Side-chain changes in a helical minibinder against an oxidoreductase

The target is an oxidoreductase, or possibly one domain of it, with this sequence: MAIKPGRLGIGIIGAGKVGAVLGAALRGAGHTVVGVSAVSEASKERAELLLPGVPVLEVGDIVERSELVLLAVPDDALPGLVSGLGAMNAWQVGQLVAHTSGRFGTGVLAPVKAAGGIPLALHPAMTFTGMSLDLARLADASFGVTAEPAMLPIAQALVMEMGAEPVVIAEADRVLYHAALAHSANHMVTLVAQAAQILGDIGVEAPNQLLGPLLRAALENALTSGESALTGPVARGDMGTVAAHAAALREHALDTGASDIVDAYLAMSGVTASRAARRRLLSAEAYLGVQAALLPDGEPGTGLPGA

The site combines a largely nonpolar helix with neighboring loops and strands. Facing it with two helices is a 71-residue minibinder, which starts as: MTKEERRKKMREEIIKELKKNSKESKKTMKELKKIIKKSDLDKKEKKKIKLEIYSKYLKFAIKIIRRLRKG

In silico complex, binder last:
């Protein structure tokens, strides 16, 4: 196949939401996508839409034809796929092999390195729909990139060509990096769903419309001002309001038969109080009062003398 | 020499060639980034110039890797 000078022949392993979109972005930068693997009908349809004219091939054929192999597979499949291809002697000297996992660095690609290849880890820190809208979202996104120092400029260049911003993440920091993204973006989905459930349970017809402006402003303030944007009854030391919330949510848990909302509220309120106290937004007395308000009635709290 | 030893040696040569040229490229890249940062160009224009710099490096790296893979 005739590949343009200075451009890569790229194979996409996995036509899920991430692989198809990143393949399309690289093709838009002038690279050639030489093949894509897609097993389900949904992934075949996605590949046809986002990577028109790219043949659907078996994994081994893609690896054989590619100068860059992009592994966009689930985290639990990645080690076995890489080691299996290594056992078949499929990896090539000088071959670029990138994966899109947030959890793994380049260590998972040790069989590629052993074969003389060049491991890269390129994690898009964004939520994918698997549709062309994602291509526009890449311009606002960051990638967590990990590679050997001599290879980092290659990883950074690929990310820049996809329209995104590379952020270098050390191998040892990968798991904590991924946990930080999950703790913010993924747990926020759960938080919003829980709030919407409460509002729906009390008869609010369109909970997300009520919540939307509040949540967008809160998020913007948190990103701009950090913990100095902490607000609400916990951050103010409003023990009475906190106690009323905790009691109402415990009753709600009894009514629904599920405690996930109240458990999350109590845990996050306790952490919020601790962080507010560390930043001196909350006095030690107010902190202890808030912690006591989170406890069920009749449990020991701040009432112990001589403390 | 085993097949595994040949592959390791070839990879080391690729890394060596990329390192050999990266000191000069890194110095040029650092100077250009300083000029771009101090400019009155907007954020969109700065990103476009950074992309051009990184794309040129990628073309260079592809050339080196292809040469060494041939032989």
């Amino acid at each position: 196949m005739a590949i343009k000078p200075g451009r890569l022949g790229i194979g996409i392993i996995g036509a899920g939401k991430v692989g198809a979109v990143l393949g399309a972005a690289l093709r838009g930068a002038g690279h050639t996508v030489v093949g894509v693997s897609a097993v389900s009908e949904a992934s075949k349809e996605r590949a046809e839409l986002l990577l028109p004219g790219v043949p659907v091939l078996e994994v081994g054929d893609i690896v054989e034809r590619s100068e860059l192999v992009l592994l966009a597979v689930p985290d639990d499949a990645l080690p076995g796929l890489v080691s299996g291809l290594g056992a078949m002697n499929a990896w090539q000297v000088g071959q670029l092999v990138a994966h899109t996992s947030g959890r793994f660095g380049t260590g998972v690609l040790a069989p590629v390195k052993a074969a003389g290849g060049i491991p890269l880890a390129l994690h898009p820190a964004m939520t994918f729909t698997g549709m062309s809208l994602d291509l526009a979202r890449l311009a606002d996104a960051s990638f967590g990139v990990t590679a050997e120092p001599a290879m980092l400029p290659i990883a950074q260049a690929l990310v820049m060509e996809m329209g995104a911003e590379p952020v270098v993440i050390a191998e040892a920091d990968r798991v904590l990096y991924h946990a930080a993204l999950a703790h913010s973006a993924n747990h926020m989905v759960t938080l919003v769903a829980q709030a919407a459930q409460i509002l729906g349970d009390i008869g609010v017809e369109a909970p997300n419309q009520l919540l939307g402006p509040l949540l967008r402003a809160a998020l913007e303030n948190a990103l701009t001002s950090g913990e100095s944007a902490l607000t609400g009854p916990v951050a103010r030391g409003d023990m009475g309001t906190v106690a009323a919330h905790a009691a109402a949510l415990r009753e709600h848990a009894l009514d629904t038969g599920a405690s996930d909302i109240v458990d999350a509220y109590l845990a996050m309120s306790g952490v919020t109080a601790s962080r507010a106290a560390r930043r001196r937004l909350l006095s030690a007395e107010a902190y202890l009062g808030v912690q006591a308000a989170l406890l069920p009635d009749g449990e020991p709290g701040t009432g112990l003398p001589g403390a | 020499m085993t097949k595994e030893e040949r592959r390791k040696k070839m990879r080391e040569e690729i890394i060596k060639e990329l390192k050999k040229n990266s000191k000069e490229s890194k110095k040029t890249m650092k100077e250009l980034k300083k000029i771009i940062k101090k400019s009155d160009l907007d954020k969109k224009e700065k990103k476009k110039i950074k992309l051009e710099i990184y794309s040129k490096y990628l073309k260079f790296a592809i050339k080196i890797i292809r040469r060494l893979r041939k032989g």

All structures and outcomes here come from computation, and experiments might tell a different story. Each mutant is built on, and compared with, the best binder so far, called the working design.

1. What does p.Ser55Thr/p.Lys63Glu/p.Arg69Ser do to the starting binder? In its second helix, Ser55 hydrogen-bonds to target Glu161, Lys63 has no stable partner, and Arg69 lies against target Val93 and Gly94, hydrogen-bonding to Gln92 and the Val93 backbone. The mutant is predicted to bind more tightly and becomes the working design. Thr55 keeps its bond, Ser69 keeps only the Val93 bond, and Glu63 and binder Arg66 gain bonds to the target backbone at Gly6 and Lys4, respectively. A better hold on this N-terminal loop may be the reason, though no single substitution can be credited.

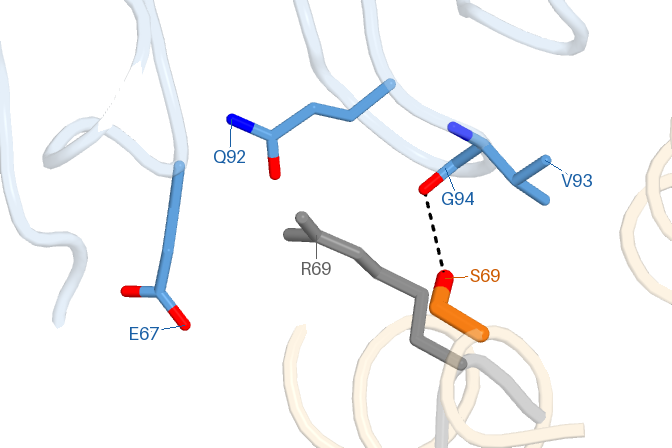
Binder p.Arg69Ser near target Glu67, Gln92, Val93 and Gly94, with the old side chain gray, the new one orange and target residues blue. These views use one predicted model apiece and draw its polar contacts as dashes; some don't hold up in repeat predictions, and the text doesn't count them.

2. How does p.Arg11Trp/p.Ile15Ala fare in the first helix? Arg11 forms a salt bridge with target Glu148, bonds to the Gly117 backbone, and touches Gly116 and the similarly charged Lys113; Ile15 rests on target Met151. This mutant underperforms in silico and is dropped. Trp11 covers the same patch and keeps the backbone bond but cannot form the salt bridge, while Ala15 only grazes target Ala150 and Met151. Either the missing charge pair or the reduced nonpolar contact could be responsible.

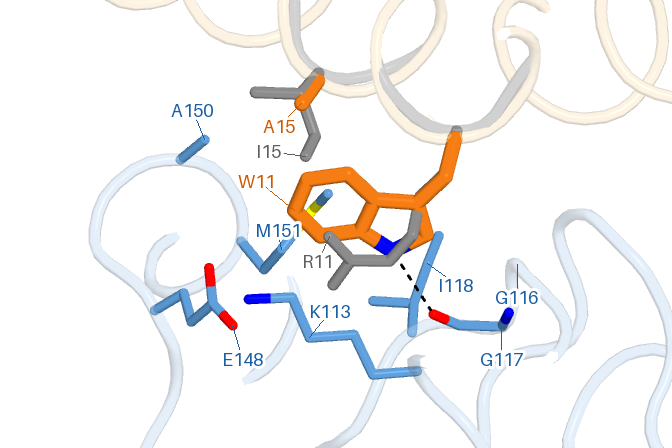
Binder p.Arg11Trp/p.Ile15Ala with target Lys113, Gly116, Gly117, Glu148, Ala150 and Met151.

3. What follows from p.Ile62Val/p.Arg66Asn? Ile62 sits against target Gly6, Arg7 and Leu8, while Arg66 bonds to the target backbone at Lys4 and Arg7 and pairs with Glu67. The result is a large predicted loss, and the working design stands. The binder shifts, neither new residue holds a contact, and binder Glu63 loses its bond to target Gly6. The shorter side chains probably cannot reach far enough to secure the loop.

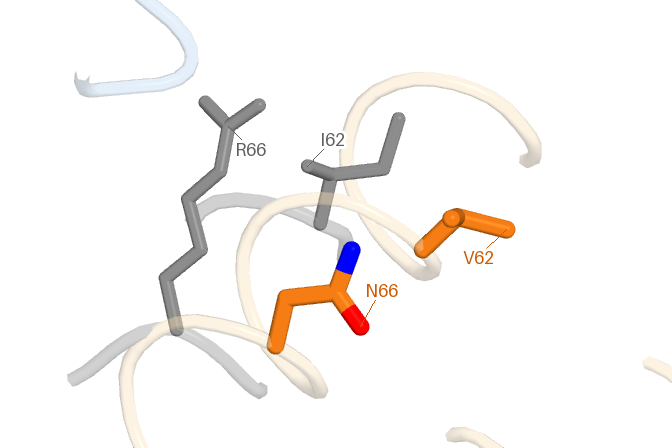
Binder p.Ile62Val/p.Arg66Asn, with the earlier binder overlaid on the mutant's pose and no target residue near enough to draw.

4. Where does p.Ser22Ala/p.Ile36Leu/p.Ser69Arg lead? Ser22 touches target Pro153, Ile36 makes no lasting contact with the target, and Ser69 bonds to the backbone of target Val93. The combination is computed to be unfavorable and is set aside. The binder docks differently, with none of the three new residues steadily engaged. The contacts do not reveal which substitution moves it.

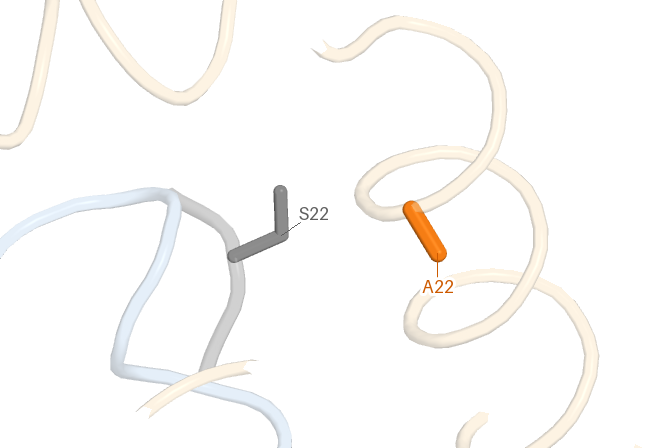
Binder p.Ser22Ala, with the earlier binder overlaid on the mutant's pose and no target residue within drawing range.

5. What should we expect of p.Lys50Ile/p.Glu63Tyr? Lys50 forms a salt bridge with target Glu165, and Glu63 bonds to the backbone of target Gly6. The mutant is predicted to bind far more weakly and is discarded. It cannot be placed reliably on the target, so its contacts are unknown. Isoleucine cannot pair with a carboxylate, and a bulky tyrosine may suit the loop poorly; either could contribute.

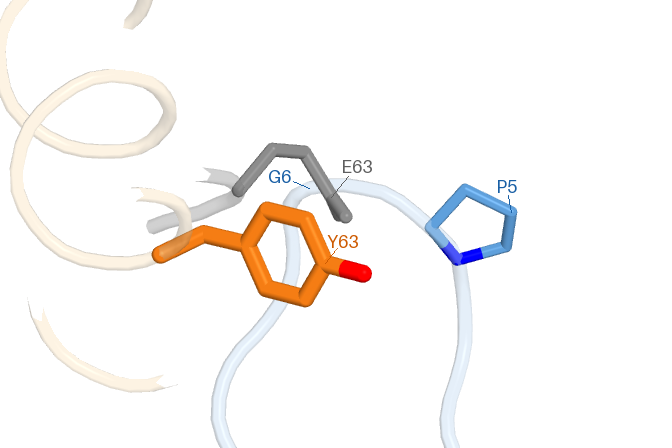
Binder p.Glu63Tyr beside target Pro5 and Gly6, with the mutant overlaid on the earlier design's pose.

6. And what of p.Arg11Val/p.Lys19Trp/p.Tyr54Pro? Arg11 bonds to target Glu148 and Gly117, Lys19 touches target Ala150, and Tyr54 lies across target Gln156, Ala157 and Met160. This mutant is far inferior by the score and is not kept. No dependable binding arrangement emerges. Proline is a plausible culprit, since it removes the aromatic surface and tends to break helices, but its effect is not separated from the other two.

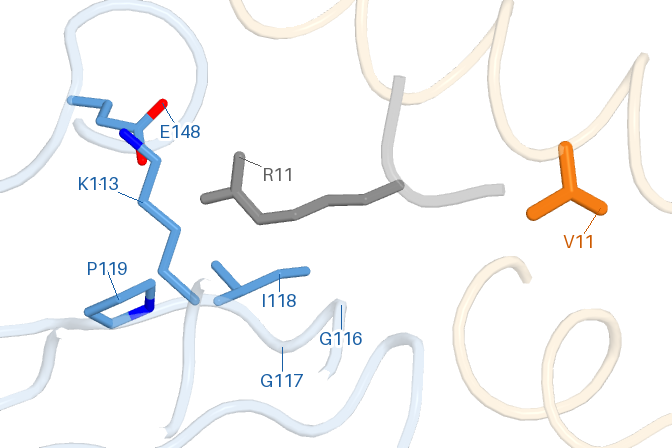
Binder p.Arg11Val near target Lys113, Gly116, Gly117 and Glu148, with the mutant overlaid on the earlier design's pose.

7. How does the binder respond to p.Arg7Phe/p.Ile62Asp? Its own Arg7 touches target Val93 and bonds to the backbones of Trp91 and Ala115; Ile62 rests on the target loop from Gly6 to Leu8. The pair is computed to be strongly unfavorable and is rejected. Where the mutant would sit is uncertain. Phenylalanine cannot supply arginine's hydrogen bonds, and aspartate would put a charge where a nonpolar group fitted, so both may be costly.

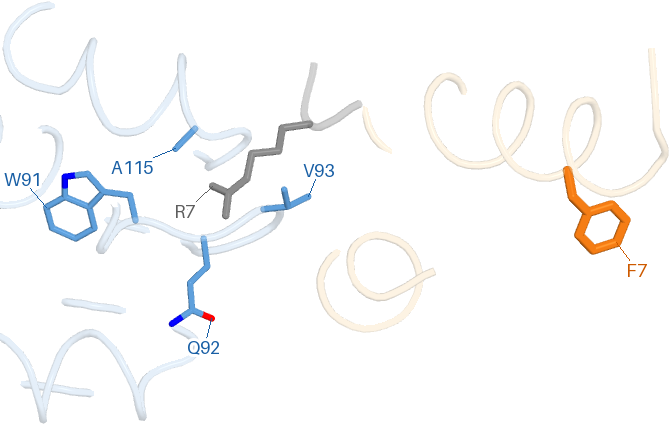
Binder p.Arg7Phe near target Trp91, Gln92, Val93 and Ala115, with the mutant overlaid on the earlier design's pose.

8. What comes of p.Met10Ile/p.Phe60Glu? Met10 leans on target Val93, whereas Phe60 has no regular partner on the target. The mutant outperforms the working design in silico and replaces it. Ile10 still meets Val93, and Glu60 remains unengaged, so the contacts do not explain the gain. Exchanging a possibly exposed aromatic ring for an acid might suit this lysine-rich binder, but that is conjecture.

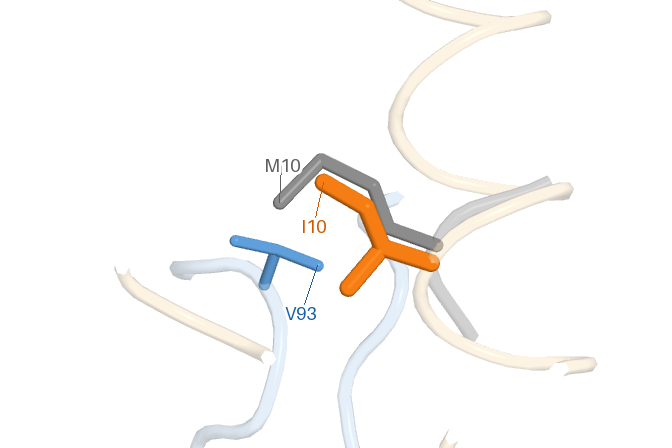
Binder p.Met10Ile beside target Val93.

9. What is the effect of p.Lys50Arg/p.Tyr57Leu? Lys50 pairs with target Glu165, and Tyr57 covers target Pro153 and Ile154. Predicted binding is about the same, so the working design stays. Arg50 keeps the salt bridge and adds contact with target Met160, while Leu57 reaches only Pro153 and binder Lys59 loses touch with target Arg7. The added and lost contacts may cancel.

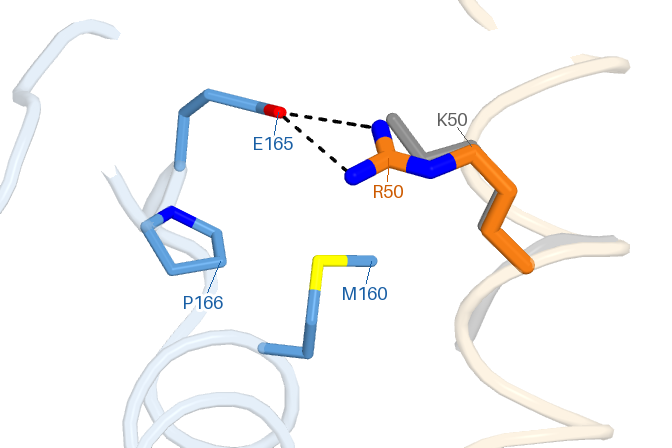
Binder p.Lys50Arg with target Met160, Glu165 and Pro166.

10. How about p.Ser22Ala/p.Tyr57Leu? Ser22 now just brushes target Pro153, and Tyr57 lies on that proline and on target Ile154. The mutant is roughly level by the score and is not adopted. Ala22 makes the same faint contact, and Leu57 keeps Pro153 but not Ile154. Together with the previous mutant, this suggests that binder position 57 does not require an aromatic ring.

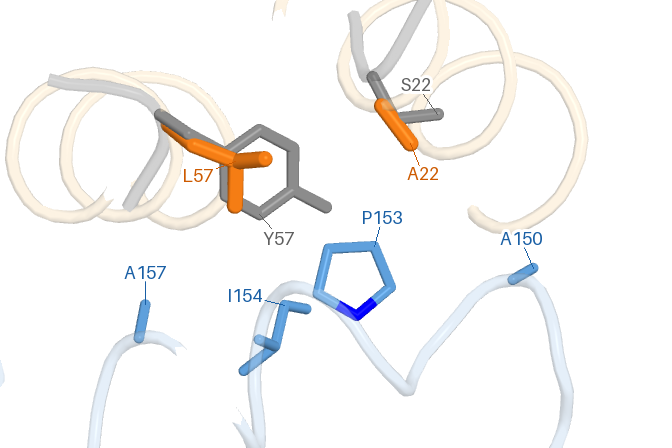
Binder p.Ser22Ala/p.Tyr57Leu with target Ala150, Pro153, Ile154 and Ala157.

11. What happens when p.Thr55Ser/p.Ser69Arg restores two starting residues? Thr55 bonds to target Glu161, and Ser69 at this stage only skims target Val93 and Gly94. The change is computed to be about neutral and is not carried forward. Ser55 keeps the bond, and Arg69 regains its original contacts with target Gln92, Val93 and Gly94, to no evident benefit. This hints that Glu63 mattered most in the first mutant, although the background has since changed.

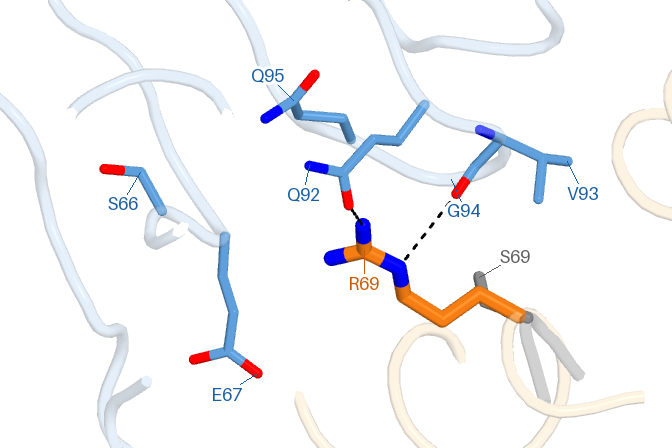
Binder p.Ser69Arg with target Glu67, Gln92, Val93 and Gly94.

12. What would you predict for p.Ile14Met/p.Ala61Leu? Ile14 lightly touches target Gly94 and Ile118, and Ala61 sits against target Ile154. The mutant underperforms badly in silico and is abandoned. Met14 makes fuller contact and Leu61 still meets Ile154, but binder Tyr57 loses that residue, and binder Arg7 loses its bonds to target Trp91 and Ala115. Extra bulk within the interface may lever neighboring side chains away.

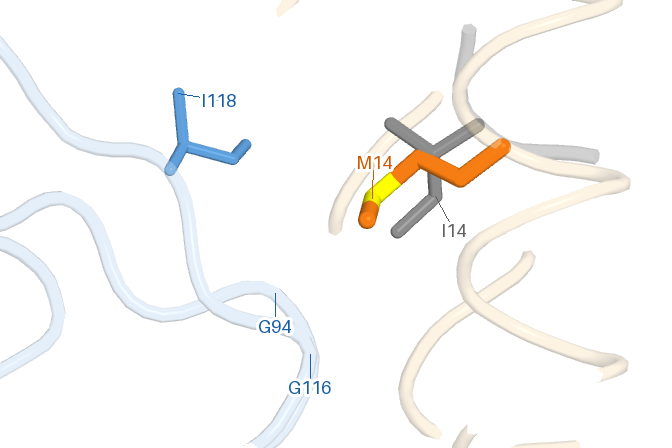
Binder p.Ile14Met with target Gly94, Gly116 and Ile118.

13. How does p.Ser22Ala/p.Lys50Arg turn out? Ser22 scarcely reaches target Pro153, and Lys50 has its salt bridge to target Glu165. There is a predicted gain, and this becomes the working design. Ala22 settles against target Ala150 and Pro153, and Arg50 adds target Met160 to the salt bridge. Binder Ser25, Leu58 and Ile65 pick up target Pro153, Ile154 and Leu96, respectively, while binder Tyr57 leaves Pro153 and Ile154 and binder Arg7 stops resting on target Ala115. Each substitution was neutral alongside p.Tyr57Leu, so either they cooperate in seating the helices or Leu57 masked a benefit.

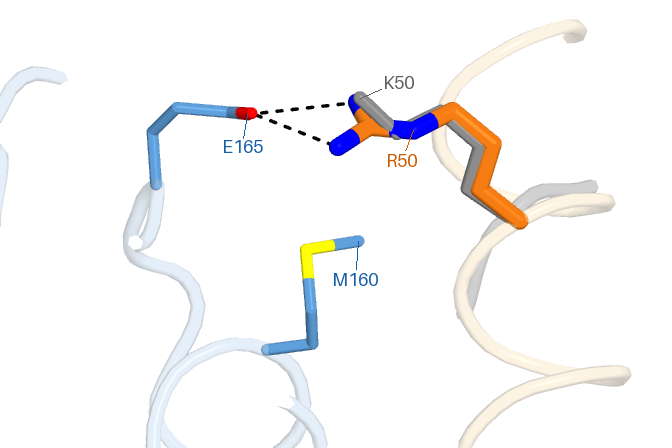
Binder p.Lys50Arg with target Met160 and Glu165.

14. What does p.Lys19Met/p.Ala61Leu bring? Lys19 contacts target Ala150, and Ala61 contacts target Ile154. The mutant is predicted to bind much more weakly, leaving the working design in place. Both new residues keep those partners, and some contacts appear elsewhere, but binder Leu18, Ala22 and Ser25 lose target Ile154, Ala150 and Pro153, respectively. Both mutants containing Leu61 fare poorly, which suggests crowding there, although that substitution is never tested alone.

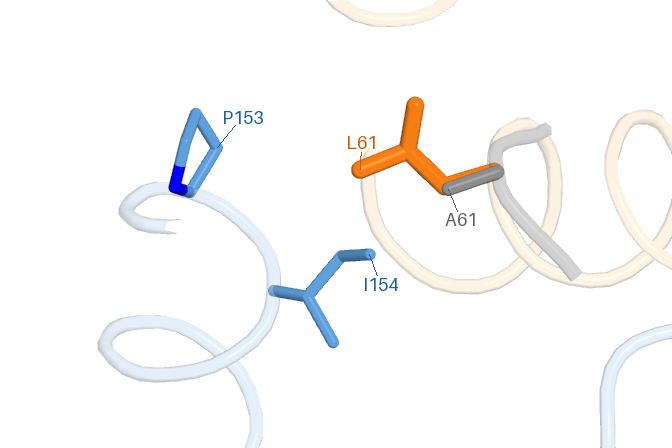
Binder p.Ala61Leu with target Pro153 and Ile154.

15. Where does p.Ile10Lys/p.Arg11Trp leave us? Ile10 touches target Val93, while Arg11 bonds to target Glu148 and Gly117 and lies beside Lys113 and Gly116. Predicted binding is essentially unchanged, and the working design is retained. Lys10 still meets Val93, presumably through its hydrocarbon stem, Trp11 touches only Gly116, and binder Arg7 again rests on target Ala115. The Glu148 salt bridge thus seems dispensable here, which casts suspicion on p.Ile15Ala in the second mutant.

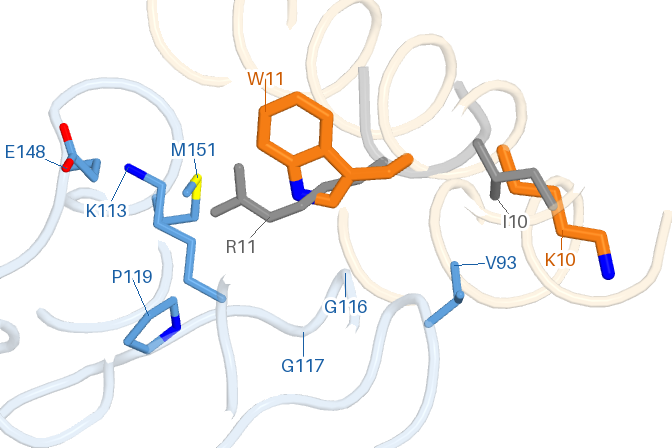
Binder p.Ile10Lys/p.Arg11Trp with target Val93, Lys113, Gly116, Gly117 and Glu148.

The best design overall is mutant 13, far superior to the start by the score and with a confidently predicted interface. It carries p.Met10Ile/p.Ser22Ala/p.Lys50Arg/p.Ser55Thr/p.Phe60Glu/p.Lys63Glu/p.Arg69Ser and reads: MTKEERRKKIREEIIKELKKNAKESKKTMKELKKIIKKSDLDKKEKKKIRLEIYTKYLKEAIEIIRRLSKG

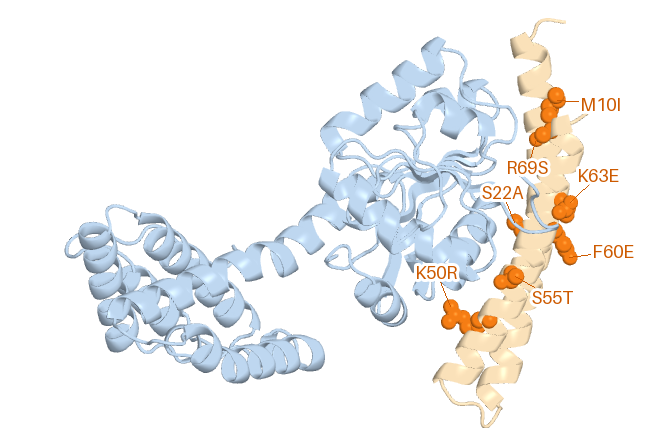
The whole final complex, with the target pale blue, the binder pale orange and side chains that differ from the start as orange spheres.

What, then, does this target want? The predictions favor nonpolar cover for the target helix from Ala150 to Met160, supplied by binder Ile15, Leu18, Leu51, Tyr54 and Leu58, with small residues at binder positions 22 and 61. Beside that patch, they favor arginine at binder position 50, reaching target Met160 and Glu165, and accept either serine or threonine at position 55 for target Glu161. At the target's N-terminal loop, they favor a branched nonpolar residue flanked by backbone-bonding partners: binder Ile62, Glu63 and Arg66, the last also pairing with target Glu67.

Binder positions 10, 11, 57 and 69 appear more tolerant. The predictions argue against added bulk at 61, shorter or charged residues at 62, shortening 15 or 66, proline within the second helix, and replacing the polar side chains at 7, 50 and 63 with nonpolar or aromatic ones. Because every mutant combines substitutions, each of these single-position preferences remains an inference.